The starting design was a 94-residue helical minibinder that lay with its first two helices against the target, a DUF4258 domain-containing protein from Bacillota.

Target sequence: MWLENGTDTAGLNHIITEHADDFLNKGITQEQIPDYVMNALENGKIVGYQGRGTGRPIYEFTYNGEIHKVAITVGNNGFIVGANPK

Starting binder sequence: DKKKRIKRFYKNFLKALAKAAEESESIRETVVKMFKYFVERLGRKRRLSPRLAKIAENIRKALENEPEAFIADPKALTKVIKEAAEALEEEEEE

This is the structural model for those sequences.
């Protein structure tokens, strides 16, 4: 088992069903989410942490000419758990 | 440190896509769109080997020309996702 914070469906399915509206409110469609996350990881800097313990890193980066913040965990089950736009 | 985060993201993302491809037809439509977007981004990278660039372009064409075939066939979709993951592992030897 390499899932850290849930079941096998907590990753991609969770983002699709639970967080898609959050991304859409920031102008990011479901199909753009991988590009958004890749930009955060490649070009962003960690400006804080969200949640308990060590927390989930919050990345600040520029996307489409605007400043964005997103909390991303890149762990055993992929990037998907906790990719919340801030 | 940045290279390690990006390597981990690529590998774990493709593994998650392959797993999601087996779950349901509705999820496969999203998987196909995400995977196509990923291979298009991969193909734009300047330091991509000619071999990986060709693999990425072949996959991109297949997804563009026959997306319904991959939506309907989880084994075919999983196979190309895993092929991309294997090619990326070869590219990232350091």
């Amino acid at each position: 088992m390499w899932l850290e914070n849930g079941t096998d469906t907590a990753g991609l399915n969770h983002i699709i069903t639970e967080h898609a509206d959050d991304f859409l409110n920031k102008g990011i469609t479901q199909e753009q989410i991988p590009d958004y996350v890749m930009n955060a990881l490649e070009n962003g800097k960690i400006v804080g942490y969200q949640g308990r313990g060590t927390g989930r890193p919050i990345y600040e980066f520029t996307y489409n000419g605007e400043i964005h913040k997103v909390a991303i965990t890149v762990g055993n089950n992929g990037f998907i758990v906790g990719a919340n736009p801030k | 440190d940045k290279k390690k985060r990006i390597k981990r993201f690529y590998k774990n993302f493709l593994k998650a896509l392959a797993k999601a491809a087996e779950e349901s037809e509705s999820i496969r439509e999203t998987v196909v769109k995400m995977f196509k977007y990923f291979v298009e981004r991969l193909g734009r990278k300047r330091r991509l080997s000619p071999r990986l660039a060709k693999i990425a372009e072949n996959i991109r064409k297949a997804l563009e020309n026959e997306p319904e075939a991959f939506i309907a066939d989880p084994k075919a979709l999983t196979k190309v996702i895993k092929e991309a993951a294997e090619a990326l592992e070869e590219e990232e030897e350091e």

On helix 1, the binder's F9 rested against the target's V37, M38, L41 and F79, its F13 met the target's P34 and F79, and its Y10 hydrogen-bonded to the target's E42. On helix 2, the binder's F38 touched the target's M38, while its R41 formed salt bridges with the target's D35 and E42.

All structures here were predicted, and every effect reflects a computed interface score rather than an experiment. Each round made one or more swaps in the parent, the best binder up to that point.

The first round swapped I to K at position 27, and the variant came out behind in the prediction. The isoleucine had leaned on the target's N13. With lysine, the model could not place the binder reliably, so there were no new contacts to explain the loss.

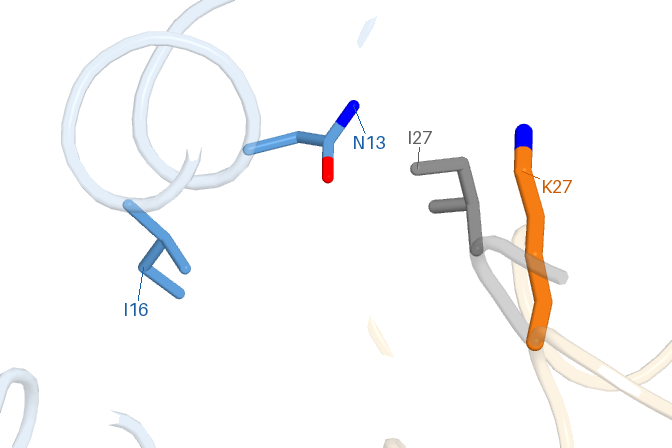
I to K at position 27 is shown near the target's N13 and I16, with the old side chain gray, the new one orange and target residues blue. Each close-up shows one of several predicted models, with close polar atoms joined by dashes; the description keeps to bonds found in a majority of the models.

Swapping A to E at position 16 improved predicted binding, and this variant became the parent. The alanine, on helix 1, had made no consistent contact, and the longer glutamate only grazed the target's W2. Extra reach may have helped, though so light a touch hardly explains the gain.

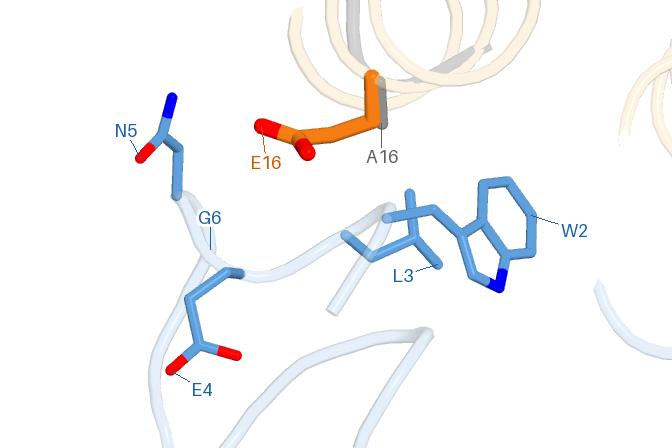
A to E at position 16 appears beside the target's W2 and L3, with the old binder laid onto the new pose.

R to L at position 5, together with L to M at position 17, left predicted binding unchanged. The leucine settled on the target's V74, which the arginine had only brushed, and the methionine reached the target's W2. These added nonpolar contacts brought no clear benefit, and neither swap was kept.

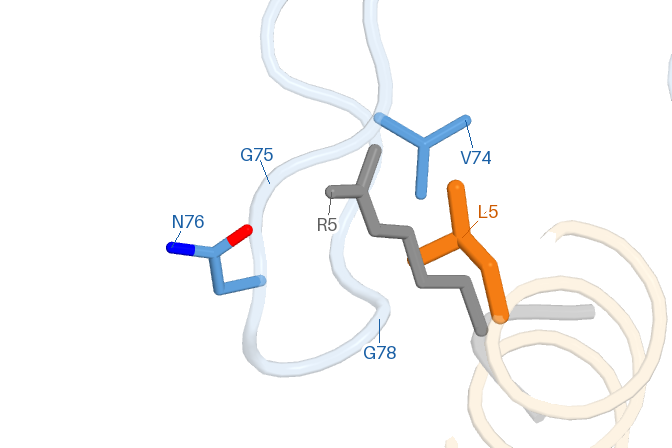
R to L at position 5 is drawn with the target's V74, G75, N76 and G78.

Computed binding went down with Y to R at position 37 and K to R at position 45. In the parent, Y37 lay against the target's E31, Q32 and D35, and K45, in a loop, formed a salt bridge with the target's E42. Arginine might seem suited to such acidic neighbors, but no dependable pose emerged, and neither swap could be singled out.

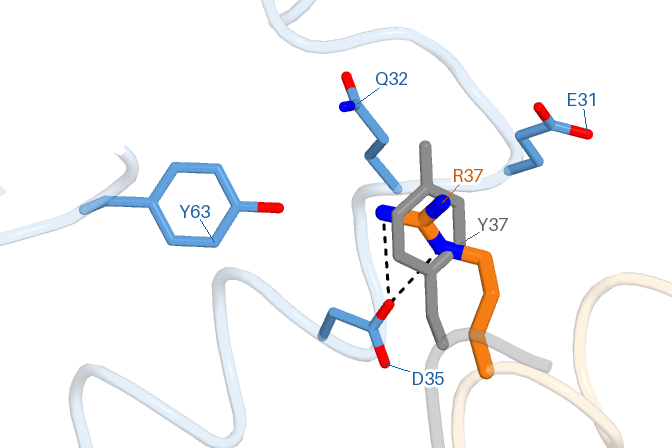
Y to R at position 37 is shown with the target's E31, Q32 and D35.

The next round paired I to E at position 6 with R to T at position 8 and was inferior by the score. The binder's I6 had touched the target's L41 and E42, while its R8 hydrogen-bonded to the backbone of the target's N76. The variant's placement was uncertain. An acid beside E42 could have been repelled, or the short threonine could have missed the backbone.

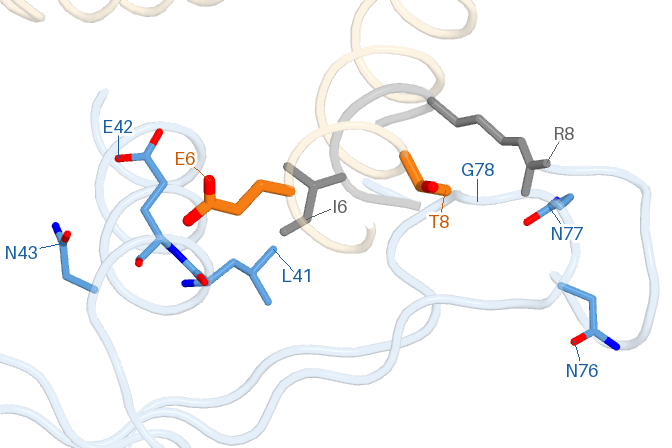
I to E at position 6 and R to T at position 8 appear with the target's L41, E42, N76 and N77.

With E to D at position 16 and L to A at position 17, the binder was predicted to bind far worse. The glutamate had merely skimmed the target's W2 and the leucine had no regular partner, so the old contacts did not explain the drop, and the model found no convincing pose. Aspartate favors helices less than glutamate and alanine fills less space than leucine, so helix 1 itself may have suffered.

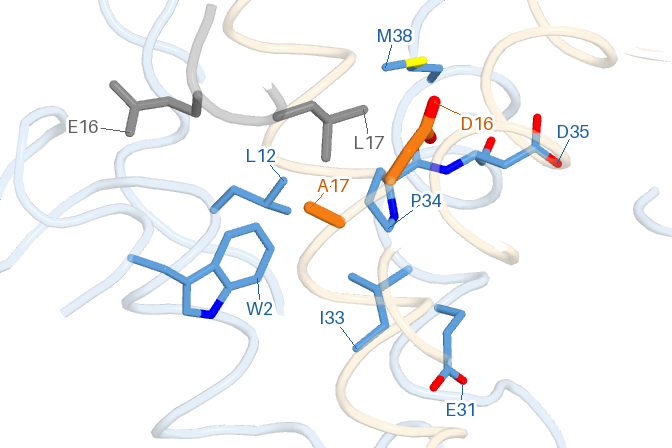
E to D at position 16 and L to A at position 17 are shown near the target's W2, L12 and P34, with the variant laid onto the earlier pose.

F to Y at position 38 reduced predicted binding. The binder's phenylalanine had rested on the target's M38, and adding just a hydroxyl left the complex without a trustworthy pose. A polar group may have been hard to accommodate in that greasy spot.

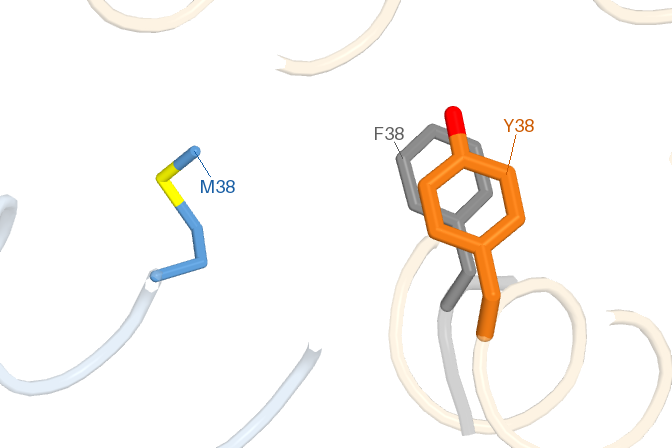
F to Y at position 38 is drawn beside the target's M38.

A to E at position 20 made no real difference to the score. The alanine had sat against the target's W2, whereas the glutamate made only glancing contact with the target's W2 and N13. A charged side chain appeared tolerable there, but the parent stayed.

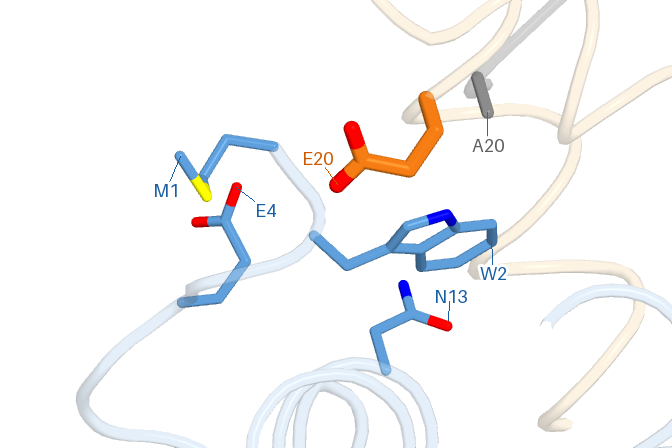
A to E at position 20 appears with the target's W2 and N13.

A variant with E to Q at position 16 and Y to R at position 37 came out behind in the prediction. The glutamine met the target's L12 and F79 and hydrogen-bonded to the backbone of its I80, but the arginine kept only the target's Q32 from the tyrosine's contacts. The whole binder shifted, and its R8 lost its hold on the target's N76 and N77. Both variants carrying R37 had thus fallen behind, although neither tested it alone.

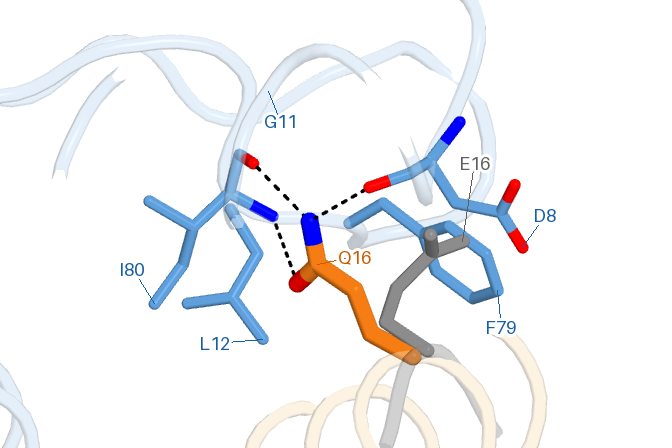
E to Q at position 16 is shown with the target's L12, F79 and I80, the old binder laid onto the new pose.

F to M at position 38 was superior by the score and was carried forward. The new side chain touched the target's P34 instead of its M38, and the binder's F9 gained contact with the target's L41, V74 and G78, although backbone hydrogen bonds from the binder's R8 and N12 were lost. Given the tyrosine result, a flexible nonpolar chain probably suited this position better than a ring, perhaps by letting helix 1 settle.

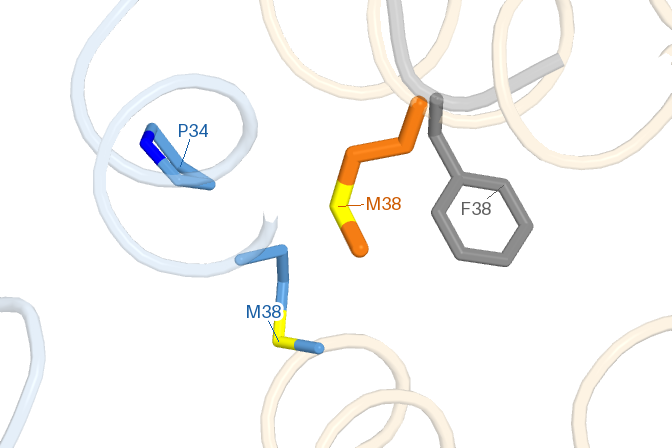
F to M at position 38 is drawn with the target's P34 and M38.

Computed binding fell sharply with Y to V at position 10 and M to R at position 34. The binder's Y10 had covered the target's M38 and hydrogen-bonded to its E42, while the binder's M34 nestled among the target's W2, Q30, E31 and P34. The model could no longer seat the binder with confidence. Valine cannot make that hydrogen bond, and arginine put a charge among partly nonpolar neighbors, so either could have been responsible.

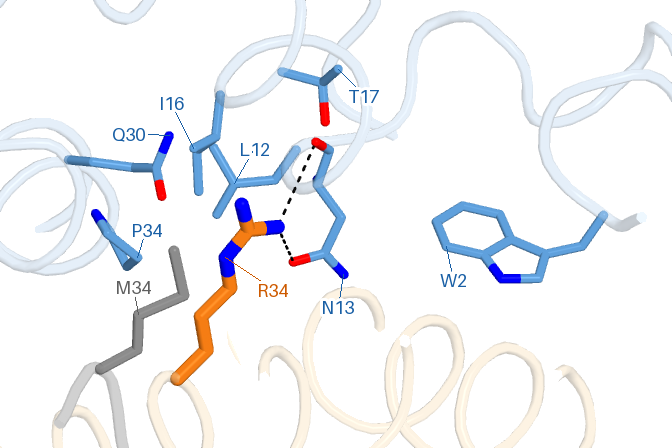
M to R at position 34 appears among the target's W2, L12, Q30 and P34.

F to Y at position 9, combined with Y to F at position 37, scored level with the parent and was set aside. The new Y9 kept the target's M38, L41, V74 and G78 but lost its I80, and the new F37 kept the target's E31 and Q32 but lost its D35. Unless the effects cancelled, a hydroxyl mattered little at either position.

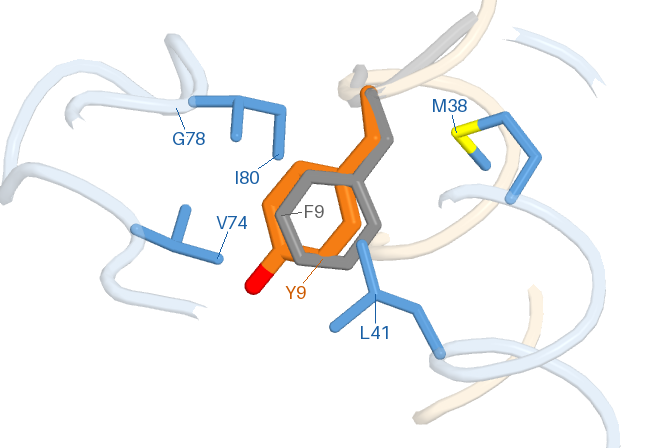
F to Y at position 9 is shown with the target's M38, L41, V74, G78 and I80.

The round with F to M at position 13 and Y to L at position 37 came out ahead in the prediction, giving a new parent. The methionine retained the target's L12, P34 and M38 while giving up its V37 and I80, and the leucine stayed on the target's Q32 and D35. Contacts were lost, so they offered no direct explanation. Slimmer side chains may have fitted the target's helices more comfortably, but the credit belonged to the pair.

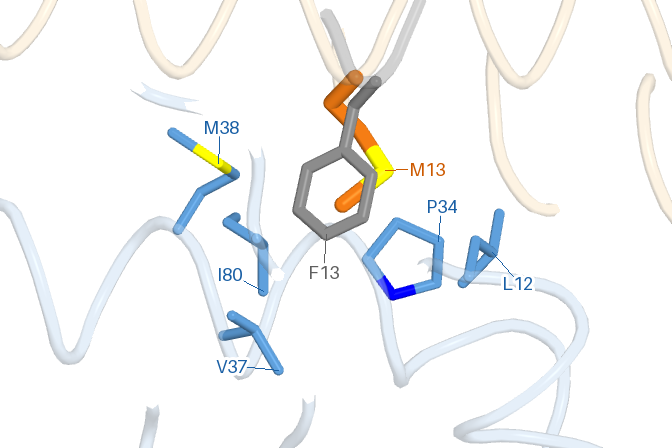
F to M at position 13 is drawn with the target's L12, P34, V37, M38 and I80.

Predicted binding was reduced by F to V at position 9 with T to V at position 30. The small V9 lost the target's L41 and V74, though it picked up its I80, and V30 touched the target's Q30 where the threonine had touched its W2. The binder's M34 also left the target's W2, and its Y10 lost the hydrogen bond to the target's E42. These wider losses may have mattered more than either side chain alone.

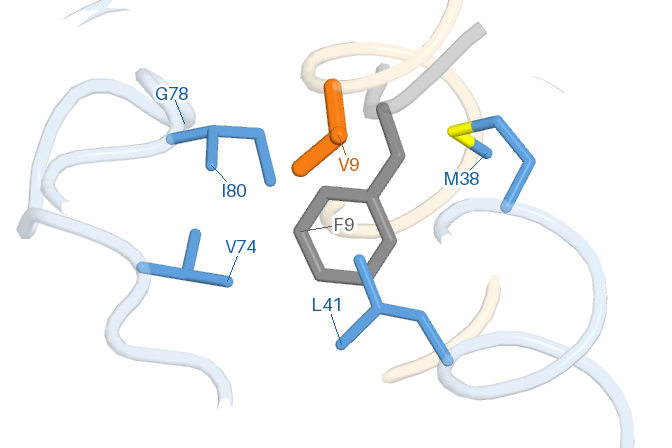
F to V at position 9 appears with the target's M38, L41, V74, G78 and I80.

E to F at position 23 and T to I at position 30 gave a variant that was inferior by the score. The glutamate had touched the target's L3, but the phenylalanine found no lasting partner. The isoleucine met the target's Q30 in place of its W2. Both swaps added hydrophobic bulk yet gave up contact with the target's N-terminal loop, a plausible cost.

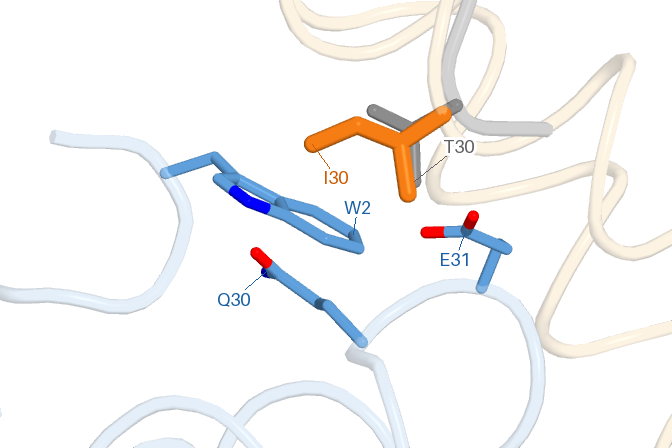
T to I at position 30 is shown with the target's W2, Q30 and E31.

After S to E at position 26, computed binding stayed about where it was. The serine, on helix 2, had scarcely reached the target's M1, while the glutamate lay against it and hydrogen-bonded to its backbone. A bond to a probably mobile chain end may be worth little, and the swap was not kept.

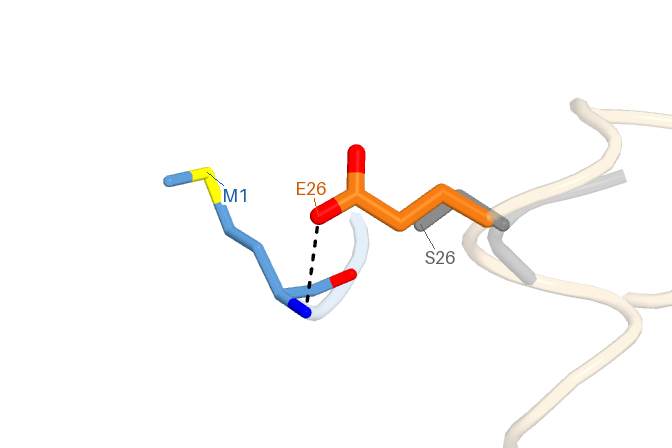
S to E at position 26 is drawn beside the target's M1.

E to P at position 25 and E to Q at position 89 also left predicted binding unchanged. Neither position, on helices 2 and 5 respectively, engaged the target before or after, which fitted the flat result. The parent was retained.

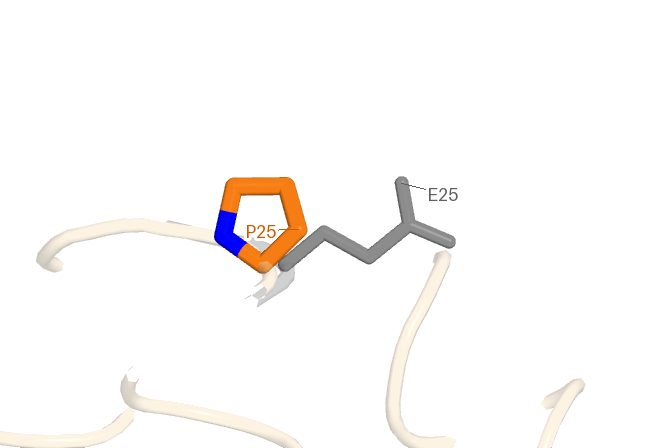
E to P at position 25 is shown, with no target residue close enough to draw.

With I to K at position 27 and T to V at position 30, the binder was predicted to bind better, and both swaps were carried forward. The isoleucine had touched the target's W2 and L3, while the lysine kept W2 and added a hydrogen bond to the target's N13. The valine extended the threonine's contact with W2 to the target's M1, Q30 and E31. Each swap had appeared earlier in a losing variant, so the benefit presumably depended on their pairing or on the surrounding sequence.

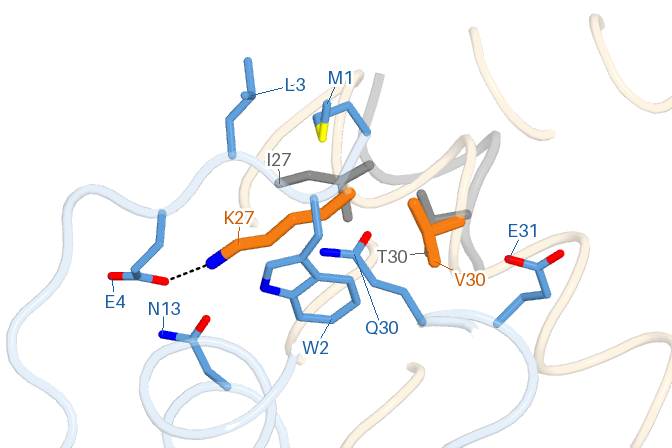
I to K at position 27 and T to V at position 30 appear with the target's M1, W2, N13, Q30 and E31.

F to V at position 9, now made alone, scored about the same as the parent and was not adopted. Valine again traded the target's L41 and V74 for its I80, while the binder's I6 gained contact with the target's L41, perhaps compensating. The ring was evidently dispensable in this parent, which cautioned against blaming V9 alone for the earlier loss.

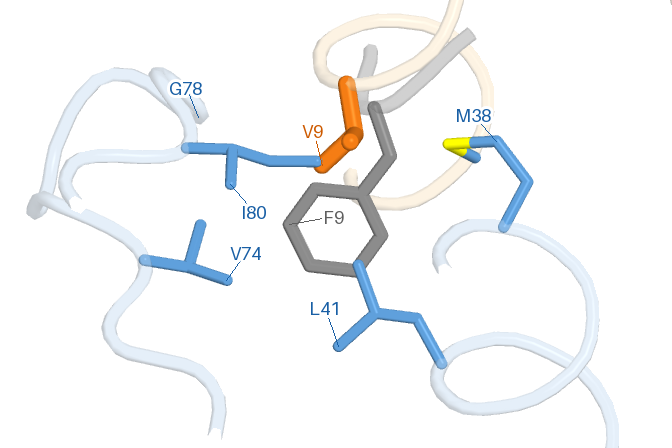
F to V at position 9 is drawn with the target's M38, L41, V74, G78 and I80.

The best design overall carried M13, E16, K27, V30, L37 and M38. It came out far ahead of the start in the prediction, with a confidently modelled interface.

Final binder sequence: DKKKRIKRFYKNMLKELAKAAEESESKREVVVKMFKLMVERLGRKRRLSPRLAKIAENIRKALENEPEAFIADPKALTKVIKEAAEALEEEEEE

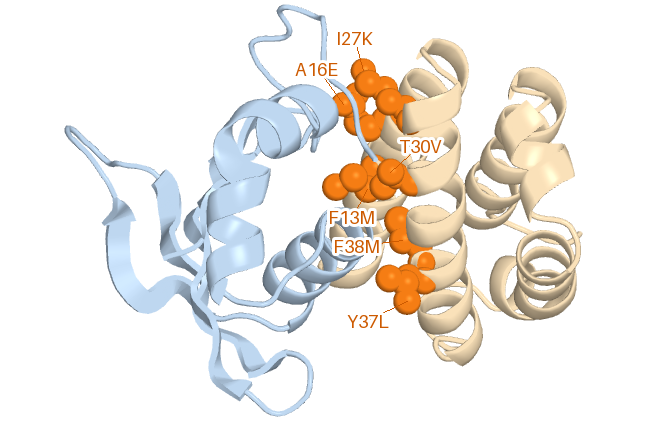
The whole final complex is shown with the target pale blue, the binder pale orange and side chains that differ from the start as orange spheres.

For this target, the predictions favored nonpolar cover over its L12, P34, M38 and L41, supplied by binder positions 9, 13 and 34. Position 9 accepted phenylalanine, tyrosine or valine, depending on context. Methionine at binder position 38, and methionine at 13 paired with leucine at 37, did better than aromatic rings. Around the target's W2, the favored arrangement was the binder's V30 together with K27, whose amine reached the target's N13.

Polar contacts framed this core in the final model. The binder's E16 and N12 hydrogen-bonded to the target's backbone, its Y10 and K45 engaged the target's E42, and its K19 and R41 paired with the target's D8 and D35, respectively.

The predictions disfavored tyrosine at binder position 38 and, in paired swaps, arginine at 37, an acid at 6 with a shortened 8, and bulky hydrophobes at 23 and 30. The largest computed losses came from shortening positions 16 and 17 together and from replacing the binder's Y10 and M34 together. Extra contacts at the edges, as from positions 5 and 26, brought no predicted gain.